Refining a minibinder against a UL30 family ribosomal protein

An isoleucine, the second of an adjacent pair, lies in a loop surrounded by arginines and lysines, a greasy spot on a positively charged surface. This site belongs to the target, a UL30 family ribosomal protein from Candidatus Parvarchaeota, of which the sequence here may be one domain.

Target sequence: MEKICAVRIRSIIRANASVRRAVVALNLKKQNNCVILDKNPAIIGLLRQSEGVVTYGELNKETAAKLIGRALKQRGKKVEDLNAFIDSFFEGNAKLQDIGLKNLFRMHPPRGGFGRKGKSVPFKAGGSIGYRKEKINELLNRMM

Starting binder, 94 residues: SLEELLKRGELTEEEAKDVSAEVIEAPKGDYDEQEMLDRLSLLYMYYERVANSKKYSEEKRRISREIMEYIEEGEFVEDETEPMEKAIELLKQQ

Backbone model:
């Protein structure tokens, strides 16, 4: 099962109401917050609506393990076999709540900043916003 | 209505006072978070116009920028209570 990771990287206070609704529906009300999503048409619709303030892409298991492991340490939680959990999570057979986590990851600003053209330009044009495929994993590692 | 204001996207001075009054009154009870965010967005853009207009005094423009900064701060801090209280204090003075 494909997992999408999405991060809010720009302010929504200047956005129109429909963008604000999409961001709230994604649980991205604070800057540098991150969520893990299942890939489906409704989720893709919300991501497209919010692409002016959100960046996203396909999350791999290695980055997911780091992200979830970091959240477990921050909350004082432990899992007997994190790799087994990650495998079940990607299969759709386990949920974050099974290990005491919410689907909300507070991230630091990325080391090395965003793309050369800043946060208001799409990733594919050398900026930061919108779909970045597997490159979301590189960004997430810099935001931990 | 809030929906009509959002469609137009711009507040008059009188509308800014009305929206400010609703923001000032809301924090002490149950309020719709989406509607509050919408009101703050309208006020932010209103004070941005004031801050960038030579028609207003430098002090008025400075206060407008402070309001904008407190609203923006609420997007970063986990608990926005303090920056919201500061924004409200300035709104009461306007």
């Amino acid at each position: 099962m494909e997992k999408i990771c999405a991060v809010r990287i720009r302010s929504i206070i200047r956005a129109n109401a429909s963008v604000r609704r999409a961001v709230v529906a994604l649980n991205l009300k604070k800057q540098n917050n991150c969520v893990i999503l299942d890939k489906n048409p409704a989720i893709i619709g919300l991501l497209r609506q919010s692409e002016g303030v959100v960046t996203y892409g396909e999350l791999n298991k290695e980055t997911a393990a780091k992200l979830i492991g970091r959240a477990l340490k921050q909350r004082g939680k432990k899992v007997e076999d994190l790799n087994a959990f990650i495998d079940s999570f990607f299969e759709g057979n386990a949920k974050l709540q099974d290990i005491g986590l919410k689907n909300l990851f507070r991230m630091h600003p990325p080391r090395g900043g965003f793309g050369r053209k800043g946060k208001s330009v799409p990733f594919k044009a050398g900026g930061s916003i919108g779909y970045r495929k597997e490159k979301i994993n590189e960004l997430l590692n810099r935001m931990m | 209505s809030l929906e009509e204001l959002l469609k137009r996207g711009e507040l008059t001075e009188e509308e800014a006072k009305d929206v400010s009054a609703e923001v000032i009154e809301a924090p002490k009870g149950d309020y719709d978070e989406q509607e509050m965010l919408d009101r703050l967005s309208l006020l932010y853009m209103y004070y941005e116009r004031v801050a960038n207009s030579k028609k207003y005094s430098e002090e008025k423009r400075r206060i407008s920028r402070e309001i904008m900064e407190y609203i923006e701060e609420g997007e970063f801090v986990e608990d926005e209570t303090e920056p919201m209280e500061k924004a409200i204090e300035l709104l009461k003075q306007q």

All structures here are computed, and every outcome reflects how a prediction model rates the interface, with nothing measured.

That isoleucine is the target's I13. The binder's third helix runs past it and the target's R14, R20, R21 and K29. The fourth helix and the residues just after it meet the target's R8, S11, I12, I13, K30, Q31 and R106. Each variant is made from, and compared with, the parent sequence, meaning the best design so far. Changed positions always belong to the binder.

Variant 1. D to N at position 38, with E to Q at position 75, ranks far worse. The model finds no reliable way to place the binder. In the parent, D38 forms a salt bridge with the target's R20, while E75 forms one with R8 and hydrogen-bonds to S11 and the I12 backbone. Amides keep the shape of these acids but lose their charge, and either loss could be responsible.

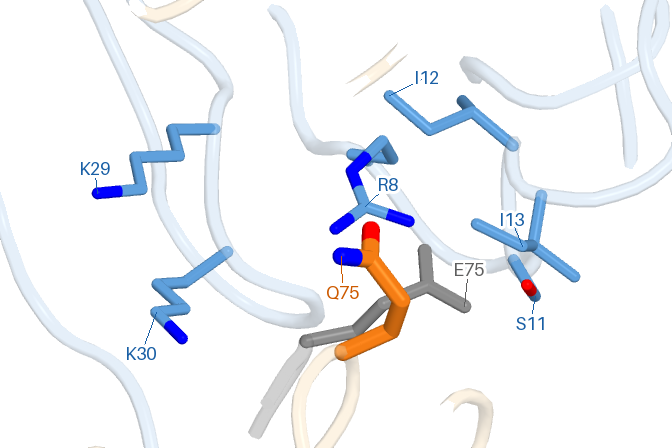
E to Q at position 75, with the old side chain gray, the new one orange, and target residues including R8, S11 and I12 blue. The close-ups each come from a single predicted structure, whose polar contacts are dashed; a bond that most other predictions lack is treated as absent in the text.

Variant 2. Q to L at position 34, with D to N at position 38, is predicted to bind better. On the third helix, Q34 rested against the target's R21, and L34 lies against both R20 and R21, whose long carbon stems can suit a leucine. N38 trades the salt bridge to R20 for a hydrogen bond. That trade is tolerable here, which casts suspicion on position 75 in variant 1. Both changes enter the parent sequence.

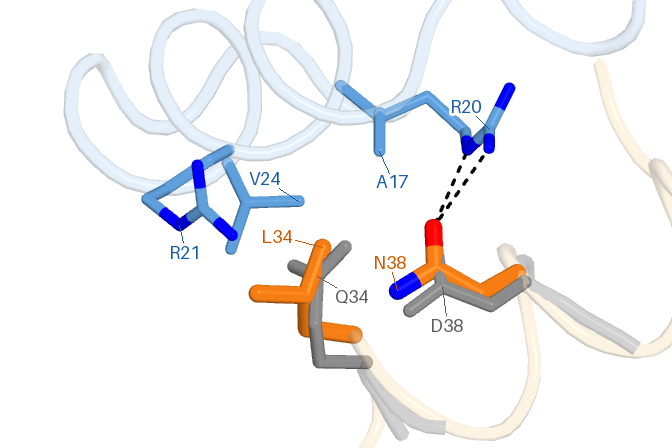
Q to L at position 34 and D to N at position 38, near the target's R20, R21 and V24.

Variant 3. Y to F at position 44, with M to K at position 45, scores far below the parent. F44 still lies against the target's I13 and R14 but loses the tyrosine's hydrogen bond to R14. M45 had no lasting contact, whereas K45 brings a positive charge near the target's R20. Repulsion is a plausible cause, though the changes are not separated. The binder's E78 also loses its salt bridge to R106.

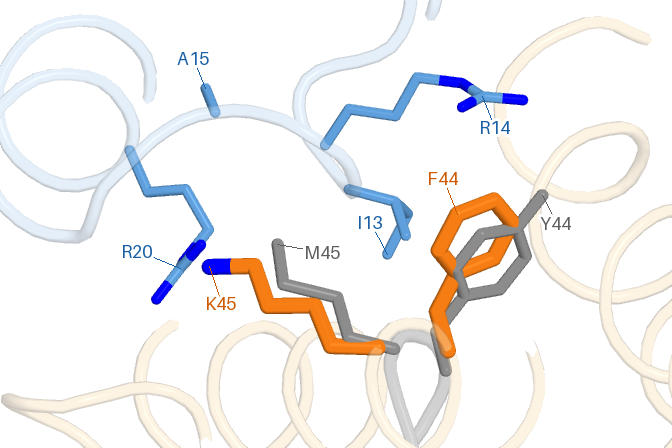
Y to F at position 44 and M to K at position 45, near the target's I13, R14 and R20.

Variant 4. F to Q at position 76 is predicted to stabilize the complex. F76, on the fourth helix, leaned on the target's Q31 and made a backbone hydrogen bond to R106. Q76 touches both S11 and Q31 and takes over E75's backbone pairing with Q31. Nearby, the binder's E78 gains contact with the target's K30 and a hydrogen bond to N33. Glutamine seems to help this stretch settle against a polar surface, and it is kept.

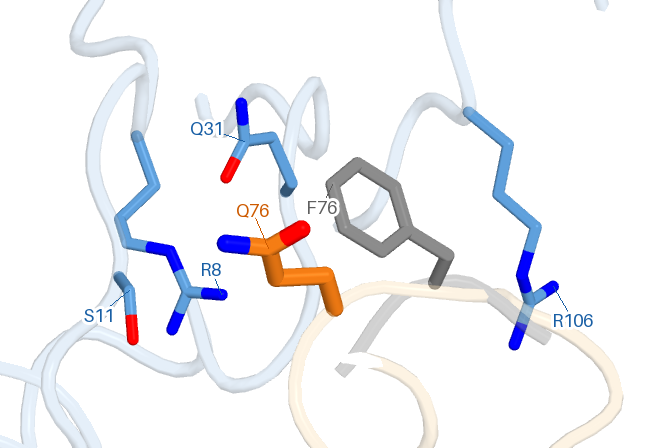
F to Q at position 76, near the target's S11, Q31 and R106.

Variant 5. Y to F at position 44, with E to Q at position 75, ranks far below the parent. No dependable placement emerges. The tyrosine's hydroxyl and the glutamate's charge, partners of the target's R14 and R8 respectively, disappear together. Q75 is the feature shared with variant 1, which suggests the charge matters.

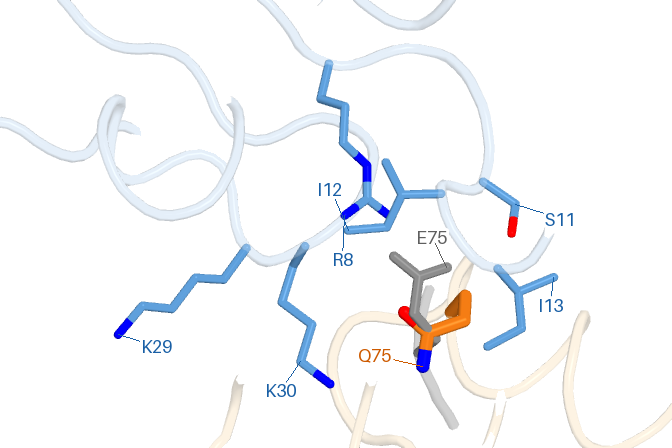
E to Q at position 75, near the target's R8, S11 and I13.

Variant 6. R to Y at position 39, with Q to R at position 76, is predicted to bind much more weakly. Neither residue at 39 holds a contact with the target. R76 only grazes the target's Q31, giving up the glutamine's backbone pairing and its contact with S11. A long, positive side chain probably fits poorly here, although an effect of Y39 on the binder itself cannot be excluded.

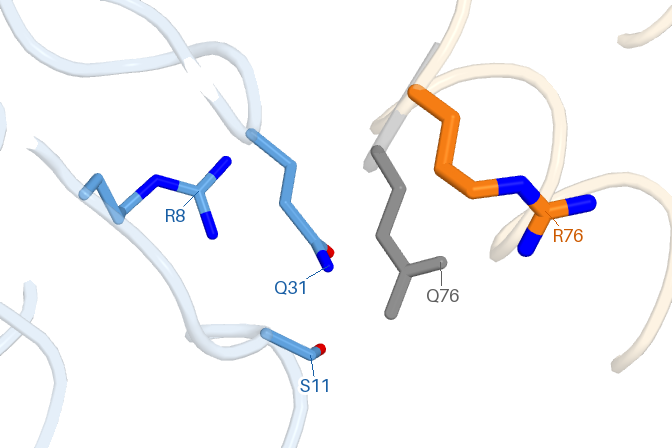
Q to R at position 76, near the target's R8, S11 and Q31.

Variant 7. S to I at position 41, with E to S at position 75, ranks far worse. The model cannot position this binder with confidence. In the parent, S41 on the third helix hydrogen-bonds to the target's R20 and the backbone of I13, which an isoleucine side chain cannot do. Serine at 75 is uncharged and probably too short to reach the target's R8.

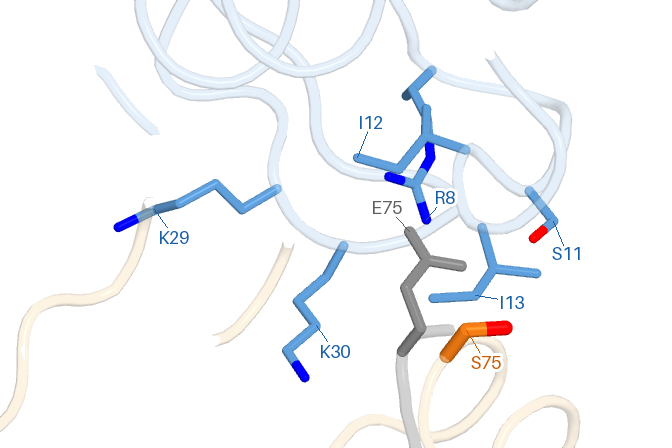
E to S at position 75, laid onto the earlier design's pose near the target's R8 and S11.

Variant 8. E to F at position 33, with Y to F at position 44, scores above the parent. F33, on the third helix, gives up a salt bridge with the target's K29 but lies against both that lysine and V24, a plausible hydrophobic gain. F44 stays on I13 and R14 without the hydrogen bond, and the binder's L37 now settles against I12 and R20. Since F44 is acceptable here, its partners in variants 3 and 5 look the likelier culprits. Both phenylalanines carry forward.

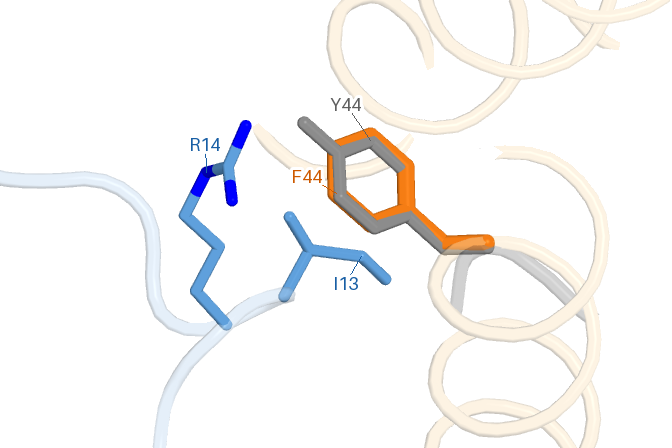
Y to F at position 44, near the target's I13 and R14.

Variant 9. E to N at position 75, with Q to N at position 76, is predicted to destabilize the complex greatly. The binder's placement becomes uncertain. Both side chains get shorter, and position 75 loses the charge that paired with the target's R8. The parent's fit against the target's S11 and Q31 may also depend on that length.

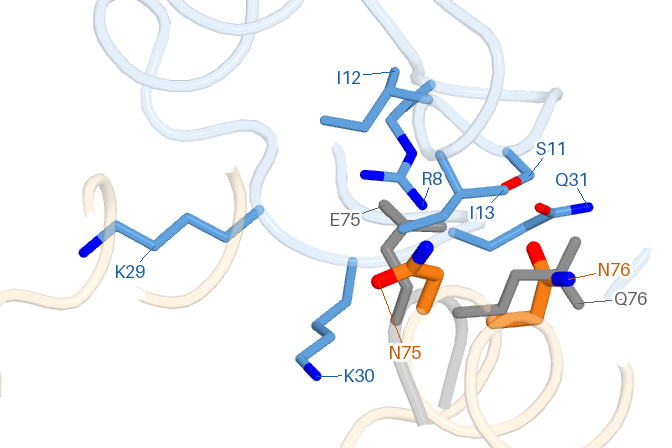
Asparagines at positions 75 and 76, laid onto the earlier design's pose near the target's R8, S11 and Q31.

Variant 10. F to A at position 33 is predicted to bind worse. The ring covered the target's V24 and K29, whereas alanine keeps no regular contact. Because this change comes alone, it supports the value of a large hydrophobic side chain here.

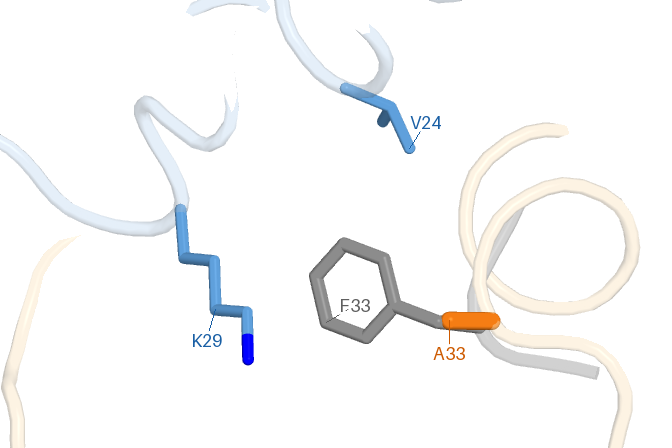
F to A at position 33, near the target's V24 and K29.

Variant 11. L to D at position 34 scores below the parent. Leucine lay along the target's R20 and R21, but aspartate merely brushes V24, and the binder's S41 no longer packs against I13. Despite the nearby arginines, the acid forms no salt bridge. This position appears to favor their carbon stems over their charged tips.

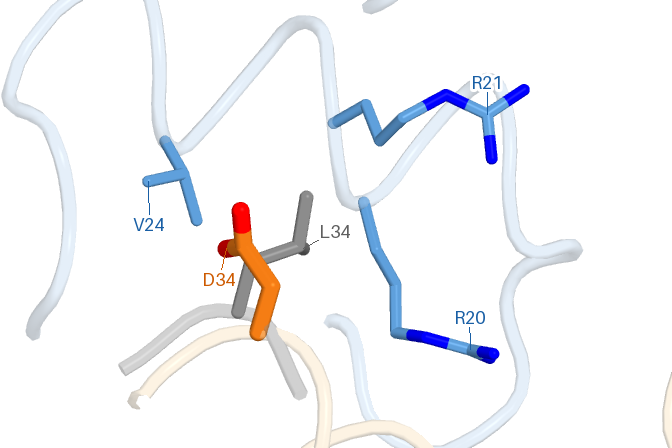
L to D at position 34, near the target's R20, R21 and V24.

Variant 12. S to D at position 41, with V to E at position 77, ranks far worse. The prediction settles on no trustworthy arrangement. Aspartate may crowd the space where serine met the target's I13 and R20. Loop residue V77 bonded to the target's K30 through its backbone, so that contact says little about the side chain change.

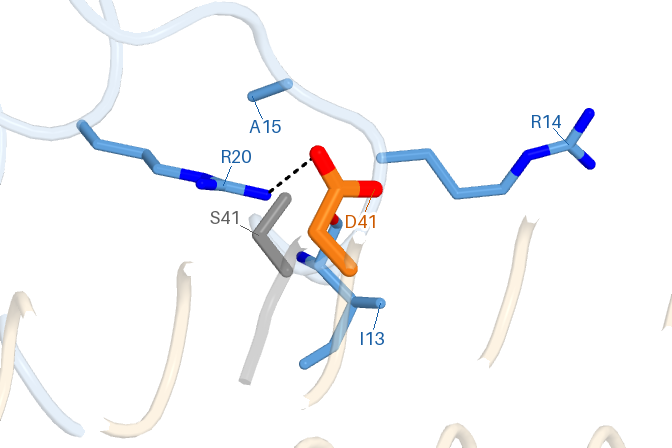
S to D at position 41, near the target's I13, R14 and R20.

Variant 13. I to W at position 71 is predicted to bind far more weakly. I71, on the fourth helix, sat against the target's I13, yet the larger tryptophan hardly reaches it. The binder's E72 also loses contact with S11 and I13, and M45 with R14. The bulky ring probably disturbs a close fit around this loop.

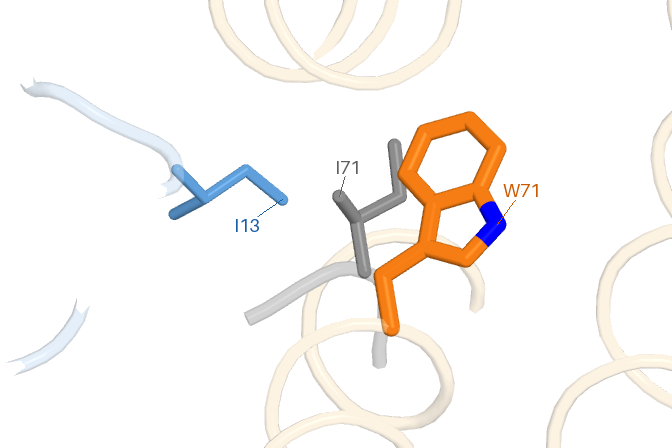
I to W at position 71, near the target's I13.

Variant 14. S to W at position 41, with E to Y at position 75, scores far below the parent. The model offers no convincing placement. Large rings replace the serine beside the target's I13 and the acid paired with R8, so crowding and lost polar bonds are both possible causes.

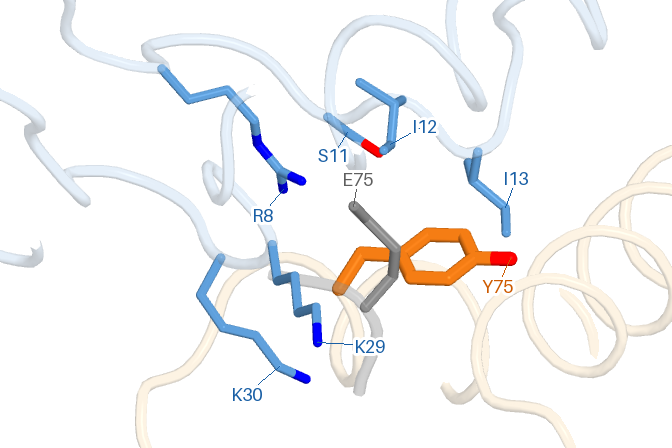
E to Y at position 75, laid onto the earlier design's pose near the target's R8, S11 and I13.

Variant 15. L to S at position 37, with F to M at position 44, is predicted to bind much worse. L37 nestled against the target's I12 and R20, which the small, polar serine only skims. M44 retains the ring's contacts with I13 and R14. Lost hydrophobic packing at 37 is thus the more visible explanation, though it is not tested alone.

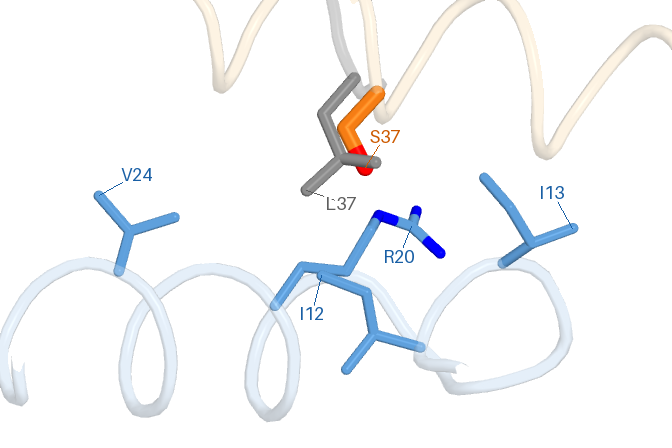
L to S at position 37, near the target's I12, I13 and R20.

Variant 16. E to N at position 78 ranks worse. This loop residue still touches the target's K30 and R106 and still hydrogen-bonds to N33. Only the salt bridge with R106 disappears, which points to the negative charge as useful.

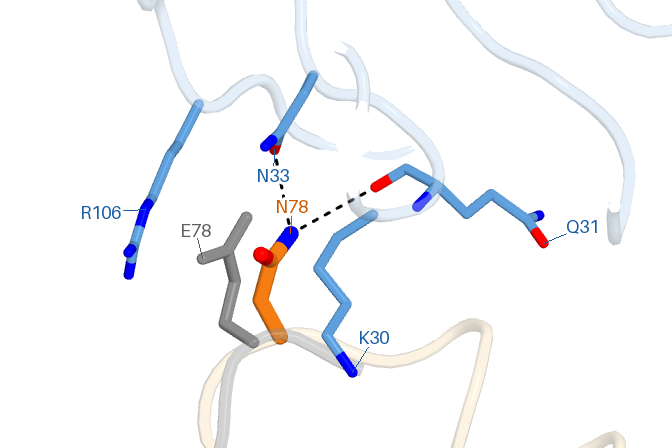
E to N at position 78, near the target's K30, N33 and R106.

Variant 17. L to K at position 6, with Q to H at position 76, is predicted to destabilize the complex severely. L6, on the first helix, had only glancing contact with the target's R20, while K6 puts a positive charge near R21. H76 shifts to the target's K30, abandoning S11 and Q31. Repulsion and the lost backbone pairing may both contribute.

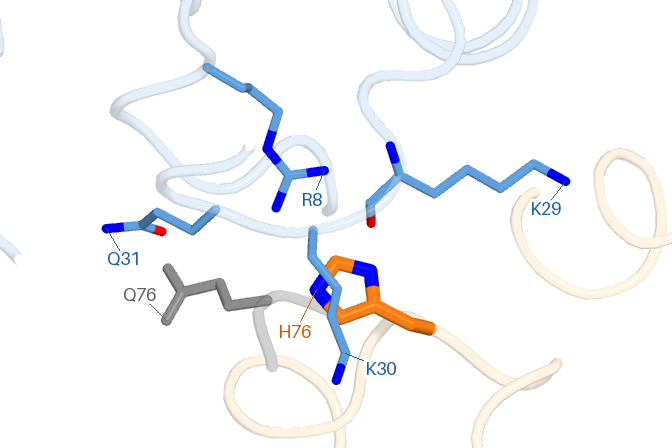
Q to H at position 76, with the old binder laid onto the new pose near the target's K30 and Q31.

Variant 18. S to Q at position 41, with E to Y at position 48, scores below the parent. Q41 still touches the target's I13 and R20 but loses the serine's hydrogen bonds. E48, further along the third helix, formed a salt bridge with the target's R14, while Y48 makes no sustained contact. The binder's E72 picks up a salt bridge to R14, apparently without making up the loss.

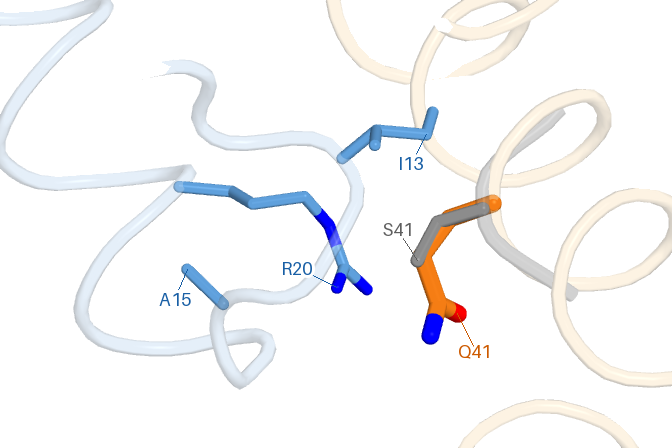
S to Q at position 41, near the target's I13, A15 and R20.

The best design overall is variant 8, which carries F33, L34, N38, F44 and Q76. It ranks far better than the starting binder, and its interface is predicted with confidence.

Final sequence: SLEELLKRGELTEEEAKDVSAEVIEAPKGDYDFLEMLNRLSLLFMYYERVANSKKYSEEKRRISREIMEYIEEGEQVEDETEPMEKAIELLKQQ

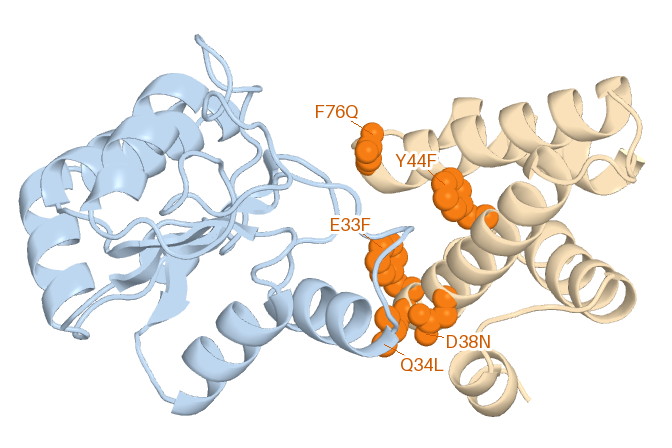
The whole final complex, with the target pale blue, the binder pale orange, and side chains that differ from the start as orange spheres.

For this target, the predictions favor hydrophobic side chains along the third helix: F33 against the target's V24 and K29, L34 against R20 and R21, L37 against I12 and R20, and a ring at 44 against I13 and R14. Beside the target's I13, they favor a compact isoleucine at 71 and a small hydrogen-bonding serine at 41. Glutamine is the best residue tried at 76, and a neutral asparagine is acceptable at 38.

They also favor acids placed to meet particular target arginines: E75 for R8, E78 for R106 and, less certainly, E48 for R14. Every variant that replaces E75 or S41 ranks worse, although neither is ever changed alone. The predictions argue against positive charges near the target's R20 and R21, added bulk around its I13, and small or polar replacements for the hydrophobic residues, even an acid that seems to match the surrounding charge.